Client: My target is a thymidylate kinase-like domain-containing protein from Candidatus Falkowbacteria.

Target sequence: MSKSNKHLFIVIEGVDGSGKTTVGEKLAEEINAVFYQTPSKFWRKKRNIVENSNVVIRFFYYFIATIFSTVEIRKILKTESVICDRYVYSTWAYHIVYGFSLLRFVSPFLIFYAFQKPDKAYYLYVSRTERENRISNRSKNTLKDRDSDTLKKTQEEFIKFSDLVIIDTSNINVEKVVNLITKDLGSGK

Starting minibinder: QEKVSLEELRRRLRRFIARLLERIADTGSPDIEREARKFLEADIDDPDFLKDFMGFAFDVFARAAANNPDFADDNDDLFDEFFELLIAFYEYRQ

Backbone model:
């Protein structure tokens, strides 16, 4: 069956150490899509204003930044496909874990009114053991898993989104992950 | 920073609202202007004030972004002021 001739909006989510950005960049090259990161460069500069503030303020910062990203992505989609490195799923999952507990009781209603729905969204799962191995194999300036409970809780929140397709990256390389996603995109209609 | 007075909060809120309405004048509606003015007269100590203000701002920014994708870049100072104002509100209410 031939694919639709519409442009695809694809989201890649994952924790640090999952290979998310590298997978997203390679996938964008493979399907001739624009690689887009949230929050945008403009909004990342504003993070300094809010980074030491209350978690509710940080949550709204990320939601507002993602609204502007959604509009920009929608315009790009008129002519090109988009691979988006992090999206509203990150905003939701991380802020629940880092203390905005009342968010658990809010419907993702804001997602439906404010955000472009992706055609496909993938979560790049990595086991704690594999993440630690990737970190320990990096000499100097290694990222360390500072809170294994936080990592576990974060991945549990991501898995709750029924529209995230889980890809376990623990024992496969980036090229294999890209091939799995490309195959999945080709089989969808 | 720290403890802004209620008087200073009202002054900052008034300034922000005026600048917001100016920056959306070509896309705003009379309803947006009327809603914005309610916050100028609202009781800042109302438990719902900050939630309502953030919801209003979210709606206005979503509409502005839909009309002009460059709105954030064109209004850098407005967003700095907005977040600084939110932080001041939270610090005041502690």
């Amino acid at each position: 069956m031939s694919k639709s001739n519409k442009h695809l909006f694809i989201v890649i989510e994952g924790v640090d150490g999952s290979g998310k950005t590298t997978v997203g960049e390679k996938l964008a090259e493979e399907i001739n899509a624009v690689f887009y990161q949230t929050p945008s460069k403009f909004w990342r500069k504003k993070r300094n204003i809010v980074e030491n503030s209350n978690v509710v303020i940080r949550f709204f910062y990320y939601f507002i930044a993602t609204i502007f990203s959604t509009v920009e992505i929608r315009k790009i989609l008129k002519t090109e496909s988009v691979i988006c490195d992090r999206y509203v799923y990150s905003t939701w999952a991380y802020h629940i874990v880092y203390g905005f507990s009342l968010l658990r009781f809010v419907s993702p209603f804001l997602i439906f009114y404010a955000f472009q729905k992706p055609d496909k969204a993938y979560y790049l799962y990595v086991s704690r053991t594999e993440r630690e191995n990737r970190i320990s194999n990096r000499s100097k300036n290694t990222l360390k898993d500072r809170d294994s409970d936080t990592l576990k809780k974060t991945q549990e929140e991501f898995i709750k989104f029924s529209d995230l397709v889980i890809i376990d990256t623990s024992n496969i390389n980036v090229e294999k992950v890209v091939n799995l996603i490309t195959k999945d995109l080709g089989s969808g209609k | 920073q720290e403890k802004v007075s209620l008087e200073e909060l009202r002054r900052r809120l008034r300034r922000f609202i005026a600048r917001l309405l100016e920056r959306i004048a070509d896309t705003g509606s009379p309803d947006i202007e009327r809603e914005a003015r309610k916050f100028l007269e609202a009781d800042i100590d109302d438990p719902d004030f900050l939630k309502d203000f953030m919801g209003f701002a979210f709606d206005v920014f979503a509409r502005a972004a839909a009309n002009n994708p460059d709105f954030a870049d064109d209004n850098d100072d407005l967003f700095d002021e907005f977040f600084e104002l939110l932080i001041a509100f939270y610090e005041y209410r502690q």

Consultant: All structures and binding outcomes here are computed rather than measured.

Client: How is binding affected by p.Phe79Tyr?

Consultant: Negatively, the predictions say. Phe79, in the binder's helix 4, lies against the target's Trp43, Lys46 and Phe68. The mutant has no reliable placement; perhaps the added hydroxyl suits this largely nonpolar spot poorly.

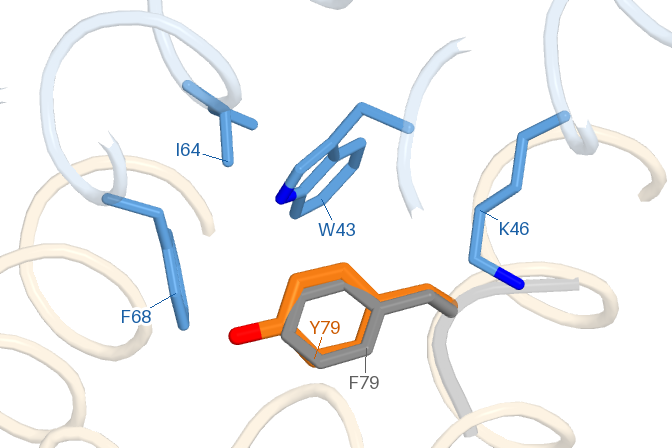
p.Phe79Tyr near Trp43, Lys46, Ile64 and Phe68, with the old side chain gray, the new one orange and target residues blue. These views use one predicted model apiece and draw its polar contacts as dashes; a bond that most other predictions lack is treated as absent in the text.

Client: Does p.Ala72Ile improve binding, or is it a liability?

Consultant: It's a predicted liability. The binder's loop residue Ala72 nestles against the target's Phe42, Trp43 and Phe68. With isoleucine the binding position becomes uncertain, so a bulky, branched hydrocarbon may fit badly among those rings.

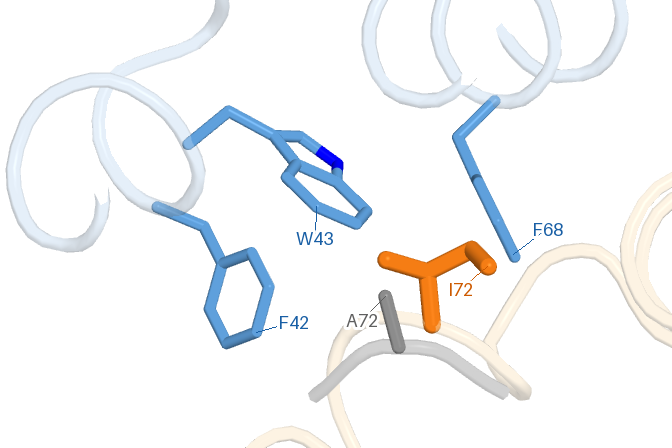
p.Ala72Ile overlaid on the earlier pose, near target Phe42, Trp43 and Phe68.

Client: Would p.Phe79Tyr/p.Tyr90Phe make the binder better?

Consultant: Probably not; it looks worse, with no dependable docking. Tyr90, in helix 4, touches the target's Asn54, Val56 and Ile57. Removing its hydroxyl doesn't rescue Tyr79, but we can't judge Phe90 separately.

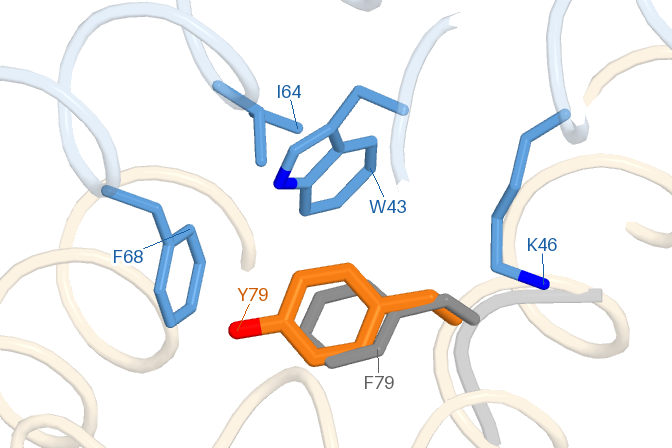
p.Phe79Tyr overlaid on the earlier pose, near target Trp43, Lys46, Ile64 and Phe68.

Client: What does p.Asp76Val/p.Phe82Ala do to binding?

Consultant: It's expected to weaken it, and the complex is uncertain. In helix 4, Asp76 touches the target's Phe42 and makes a salt bridge and backbone hydrogen bond with Lys46, while Phe82 only grazes target Ile64. Valine can't form that salt bridge, a plausible cost, though losing the ring could also matter.

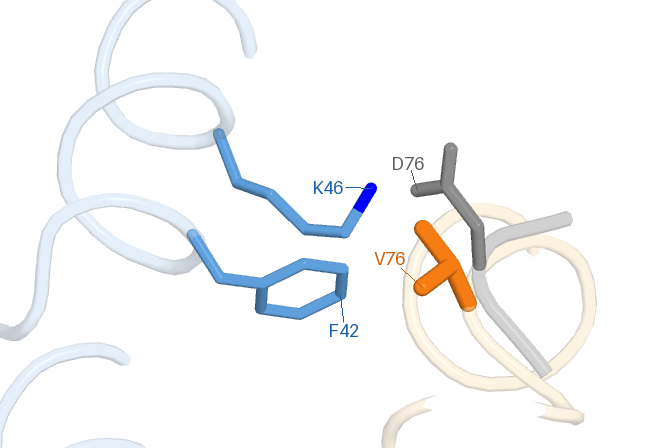
p.Asp76Val overlaid on the earlier pose, near target Phe42 and Lys46.

Client: Is p.Tyr90Asp a help or a liability?

Consultant: It improves predicted binding and becomes the best design so far. Aspartate gives up tyrosine's contact with target Val56, keeps Ile57, and hydrogen-bonds to Asn54. A short polar group seems to suit that target loop's amide. Elsewhere, binder Lys51 now meets target Phe105.

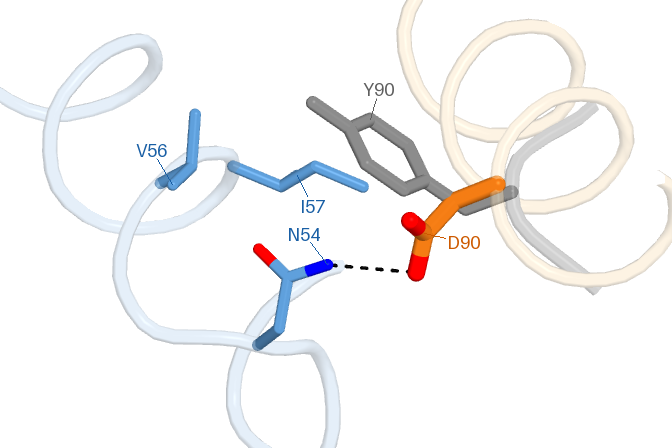
p.Tyr90Asp beside target Asn54, Val56 and Ile57.

Client: Would adding p.Phe82Tyr/p.Asp90Val improve on that?

Consultant: Probably not; it looks far worse, and can't be placed reliably. Valine's side chain can't hydrogen-bond to the target's Asn54, and binder Phe82, now against target Phe60, gains a hydroxyl at a nonpolar contact. Either could be responsible.

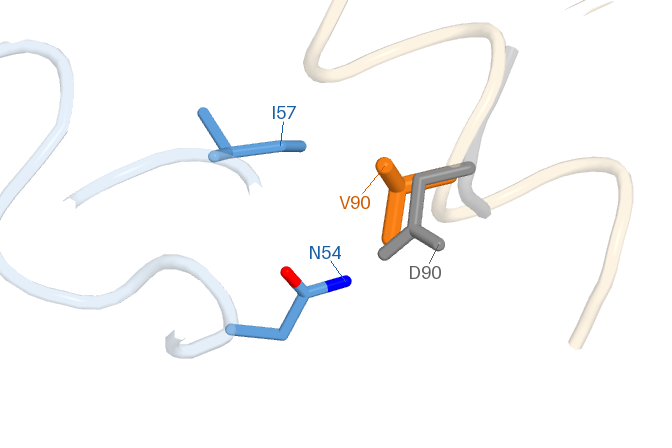
p.Asp90Val overlaid on the earlier pose, near target Asn54 and Ile57.

Client: How is binding affected by p.Phe83Gly?

Consultant: Very negatively in the model, which finds no convincing complex. Phe83 reaches from helix 4 to the target's Trp43, Val50 and Tyr61. Glycine probably leaves that hydrophobic patch unfilled and may loosen the helix too.

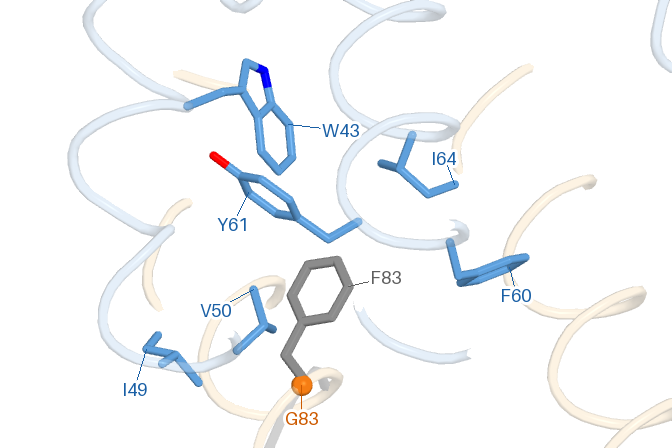
p.Phe83Gly overlaid on the earlier pose, near target Trp43, Ile49, Val50, Phe60, Tyr61 and Ile64.

Client: Does p.Asp80Glu/p.Glu84Arg help or hurt?

Consultant: It's predicted to hurt. In helix 4, Glu80 keeps aspartate's salt bridge to target Lys46 and contact with Ile49, and Arg84 leans on Ile49, which glutamate only brushed. Despite small gains elsewhere, Lys46 loses its backbone hydrogen bond with binder Asp76 and its contact with binder Phe79. That rearrangement may contribute, but neither mutation can be singled out.

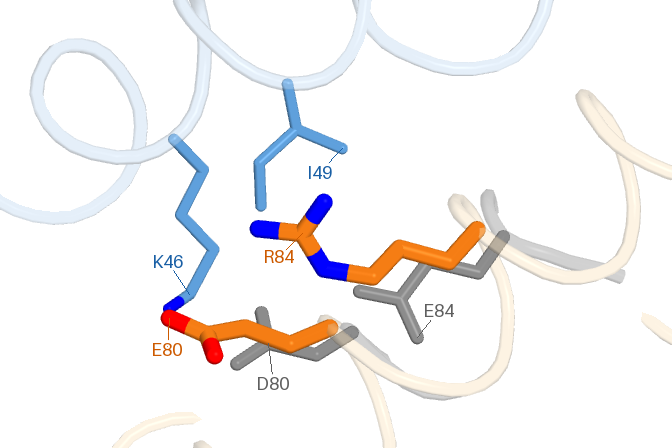
p.Asp80Glu/p.Glu84Arg beside target Lys46 and Ile49.

Client: Would p.Phe58Leu make the binder better?

Consultant: Probably not; it looks about the same, so we keep Phe58. From helix 3, its ring touches the target's Phe60, Phe63, Ile67 and Leu110. Leucine retains Phe60 and Ile67 and trades the others for Val106, suggesting that hydrophobic bulk matters more here than aromaticity.

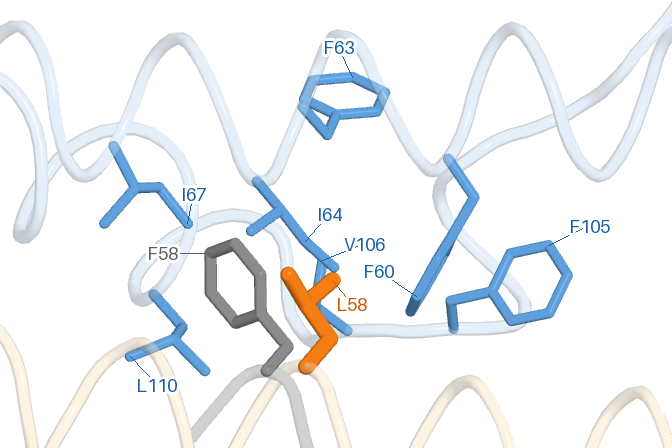
p.Phe58Leu among target Phe60, Phe63, Ile64, Ile67, Phe105, Val106 and Leu110.

Client: How does binding respond to p.Phe61Met/p.Asp73Glu?

Consultant: It doesn't, really, in the predictions, and the pair isn't kept. In helix 3, Phe61 rests on the target's Ile64 and Phe68, whereas methionine just skims Phe68. In the binder's loop, the longer Glu73 settles against target Phe42, which aspartate hardly reached. A loss and a gain may cancel.

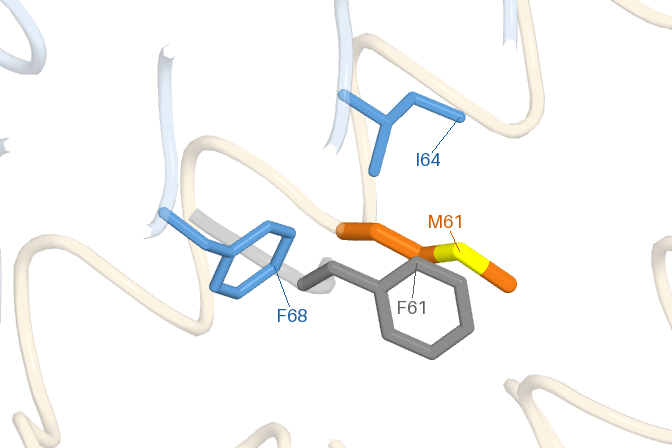
p.Phe61Met beside target Ile64 and Phe68.

Client: Does p.Ala72Asp improve binding, or is it a liability?

Consultant: It greatly improves predicted binding, giving a new best design so far. Aspartate keeps alanine's contacts with the target's Phe42, Trp43 and Phe68 and adds a hydrogen bond to Trp43. Binder Ala62 also meets target Ile67. Since isoleucine fared worse here, the benefit likely comes from a compact acceptor for tryptophan's ring NH, rather than added bulk.

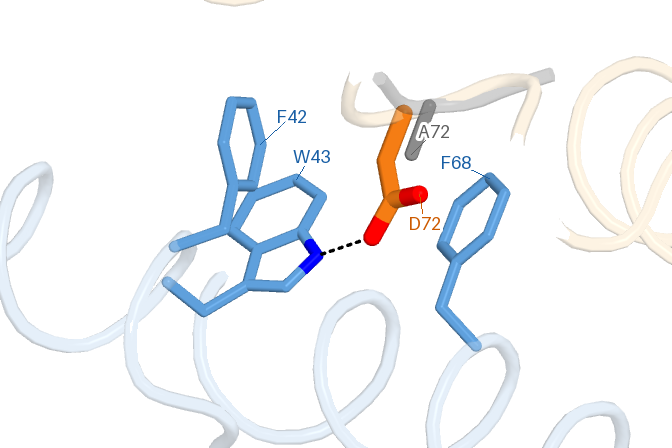
p.Ala72Asp beside target Phe42, Trp43 and Phe68.

Client: Would p.Asp73Glu/p.Phe79Met make it better?

Consultant: Probably, yes; this mutant becomes the best design so far. Glu73 again lies against the target's Phe42. Met79 keeps Trp43 and Lys46 but lets go of Phe68, which binder Phe61 now touches. Binder Ala65 gains target Val71 and binder Phe83 gains target Phe60, although Asp76 loses its backbone hydrogen bond with Lys46. Flexible, nonpolar methionine may let the surfaces settle together where tyrosine didn't, but neither mutation appears alone, so the credit goes to the pair.

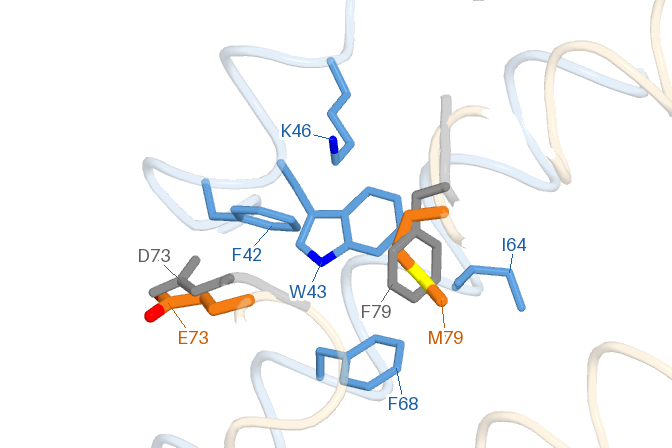
p.Asp73Glu/p.Phe79Met near target Phe42, Trp43, Lys46, Ile64 and Phe68.

Client: How is binding affected by p.Phe71Leu?

Consultant: Very negatively, by prediction. Both side chains touch the target's Phe68 from the binder's loop, so the local contact doesn't explain it. Elsewhere, amid some gains, binder Phe61 loses Phe68 and binder Lys51 loses target Arg104 and Phe105. The ring may help hold the binder in position.

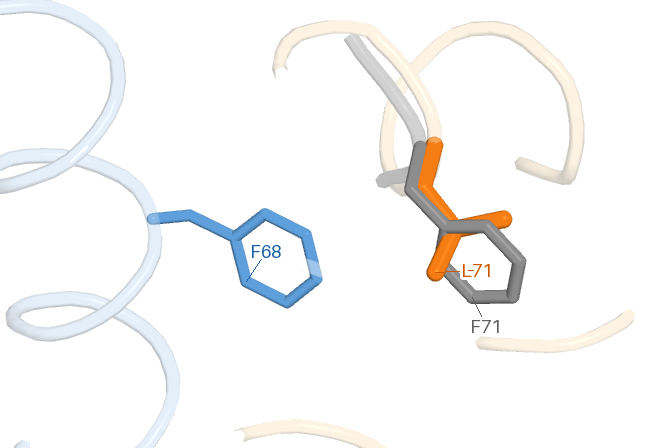
p.Phe71Leu beside target Phe68.

Client: Is p.Phe61Tyr/p.Phe71Ile an improvement or a liability?

Consultant: A large predicted liability, with no trustworthy placement. Tyr61 adds a hydroxyl where phenylalanine met the target's nonpolar Ile64 and Phe68, and Ile71 removes the loop's ring beside Phe68. The leucine result makes position 71 a suspect, but Tyr61 may contribute.

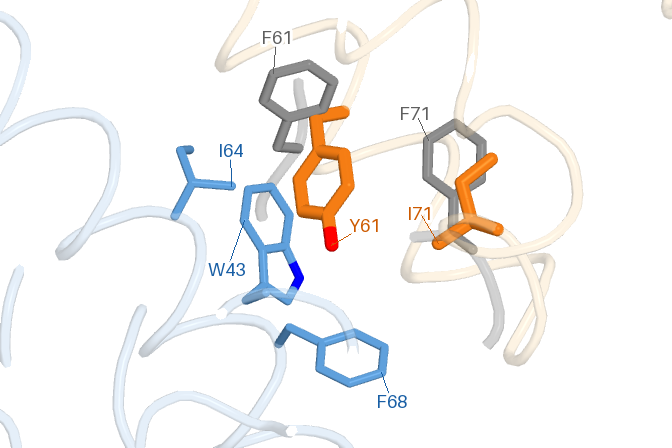
p.Phe61Tyr/p.Phe71Ile near target Trp43, Ile64 and Phe68.

Client: Would p.Leu86Gln make the binder better?

Consultant: Probably not; it looks worse. Leu86, in helix 4, sits against the target's Phe60, while glutamine touches Ile57 instead. Both partners are hydrophobic, so an amide is likely a poor match.

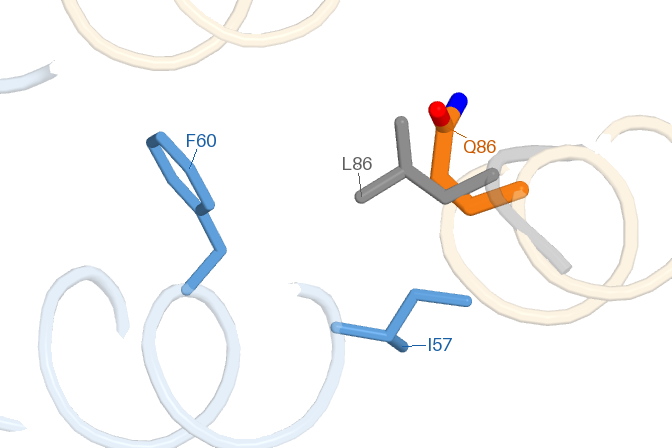
p.Leu86Gln near target Ile57 and Phe60.

Client: Which design comes out best overall?

Consultant: The one carrying p.Ala72Asp/p.Asp73Glu/p.Phe79Met/p.Tyr90Asp. Its interface is modelled with confidence, and its predicted binding is far better than the starting design's.

Final sequence: QEKVSLEELRRRLRRFIARLLERIADTGSPDIEREARKFLEADIDDPDFLKDFMGFAFDVFARAAANNPDFDEDNDDLMDEFFELLIAFDEYRQ

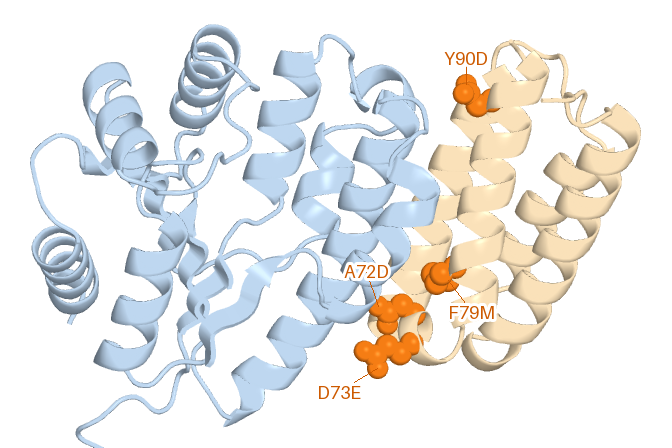
The final complex, with the target pale blue, the binder pale orange and side chains that differ from the start as orange spheres.

Client: So what does this target want from a binder?

Consultant: The predictions favor a hydrophobic center with well-placed acidic residues around it. On the binder, keep Phe83 against the target's Trp43, Val50 and Tyr61, Phe71 against Phe68, and Leu86 against Phe60. Binder position 58 accepts phenylalanine or leucine, and Phe61 is the safer choice beside target Ile64 and Phe68.

For polar contacts, they favor binder Asp72 hydrogen-bonding to target Trp43 and binder Asp90 to target Asn54, with Asp76 and Asp80 retained for their salt bridges to target Lys46. Binder Glu73 and Met79 are supported as a pair.

They argue against isoleucine at binder position 72, tyrosine at 79, glycine at 83, glutamine at 86, and trading the ring at 71 for an aliphatic side chain. Valine at 76 or 90 is also suspect, though seen only alongside other mutations.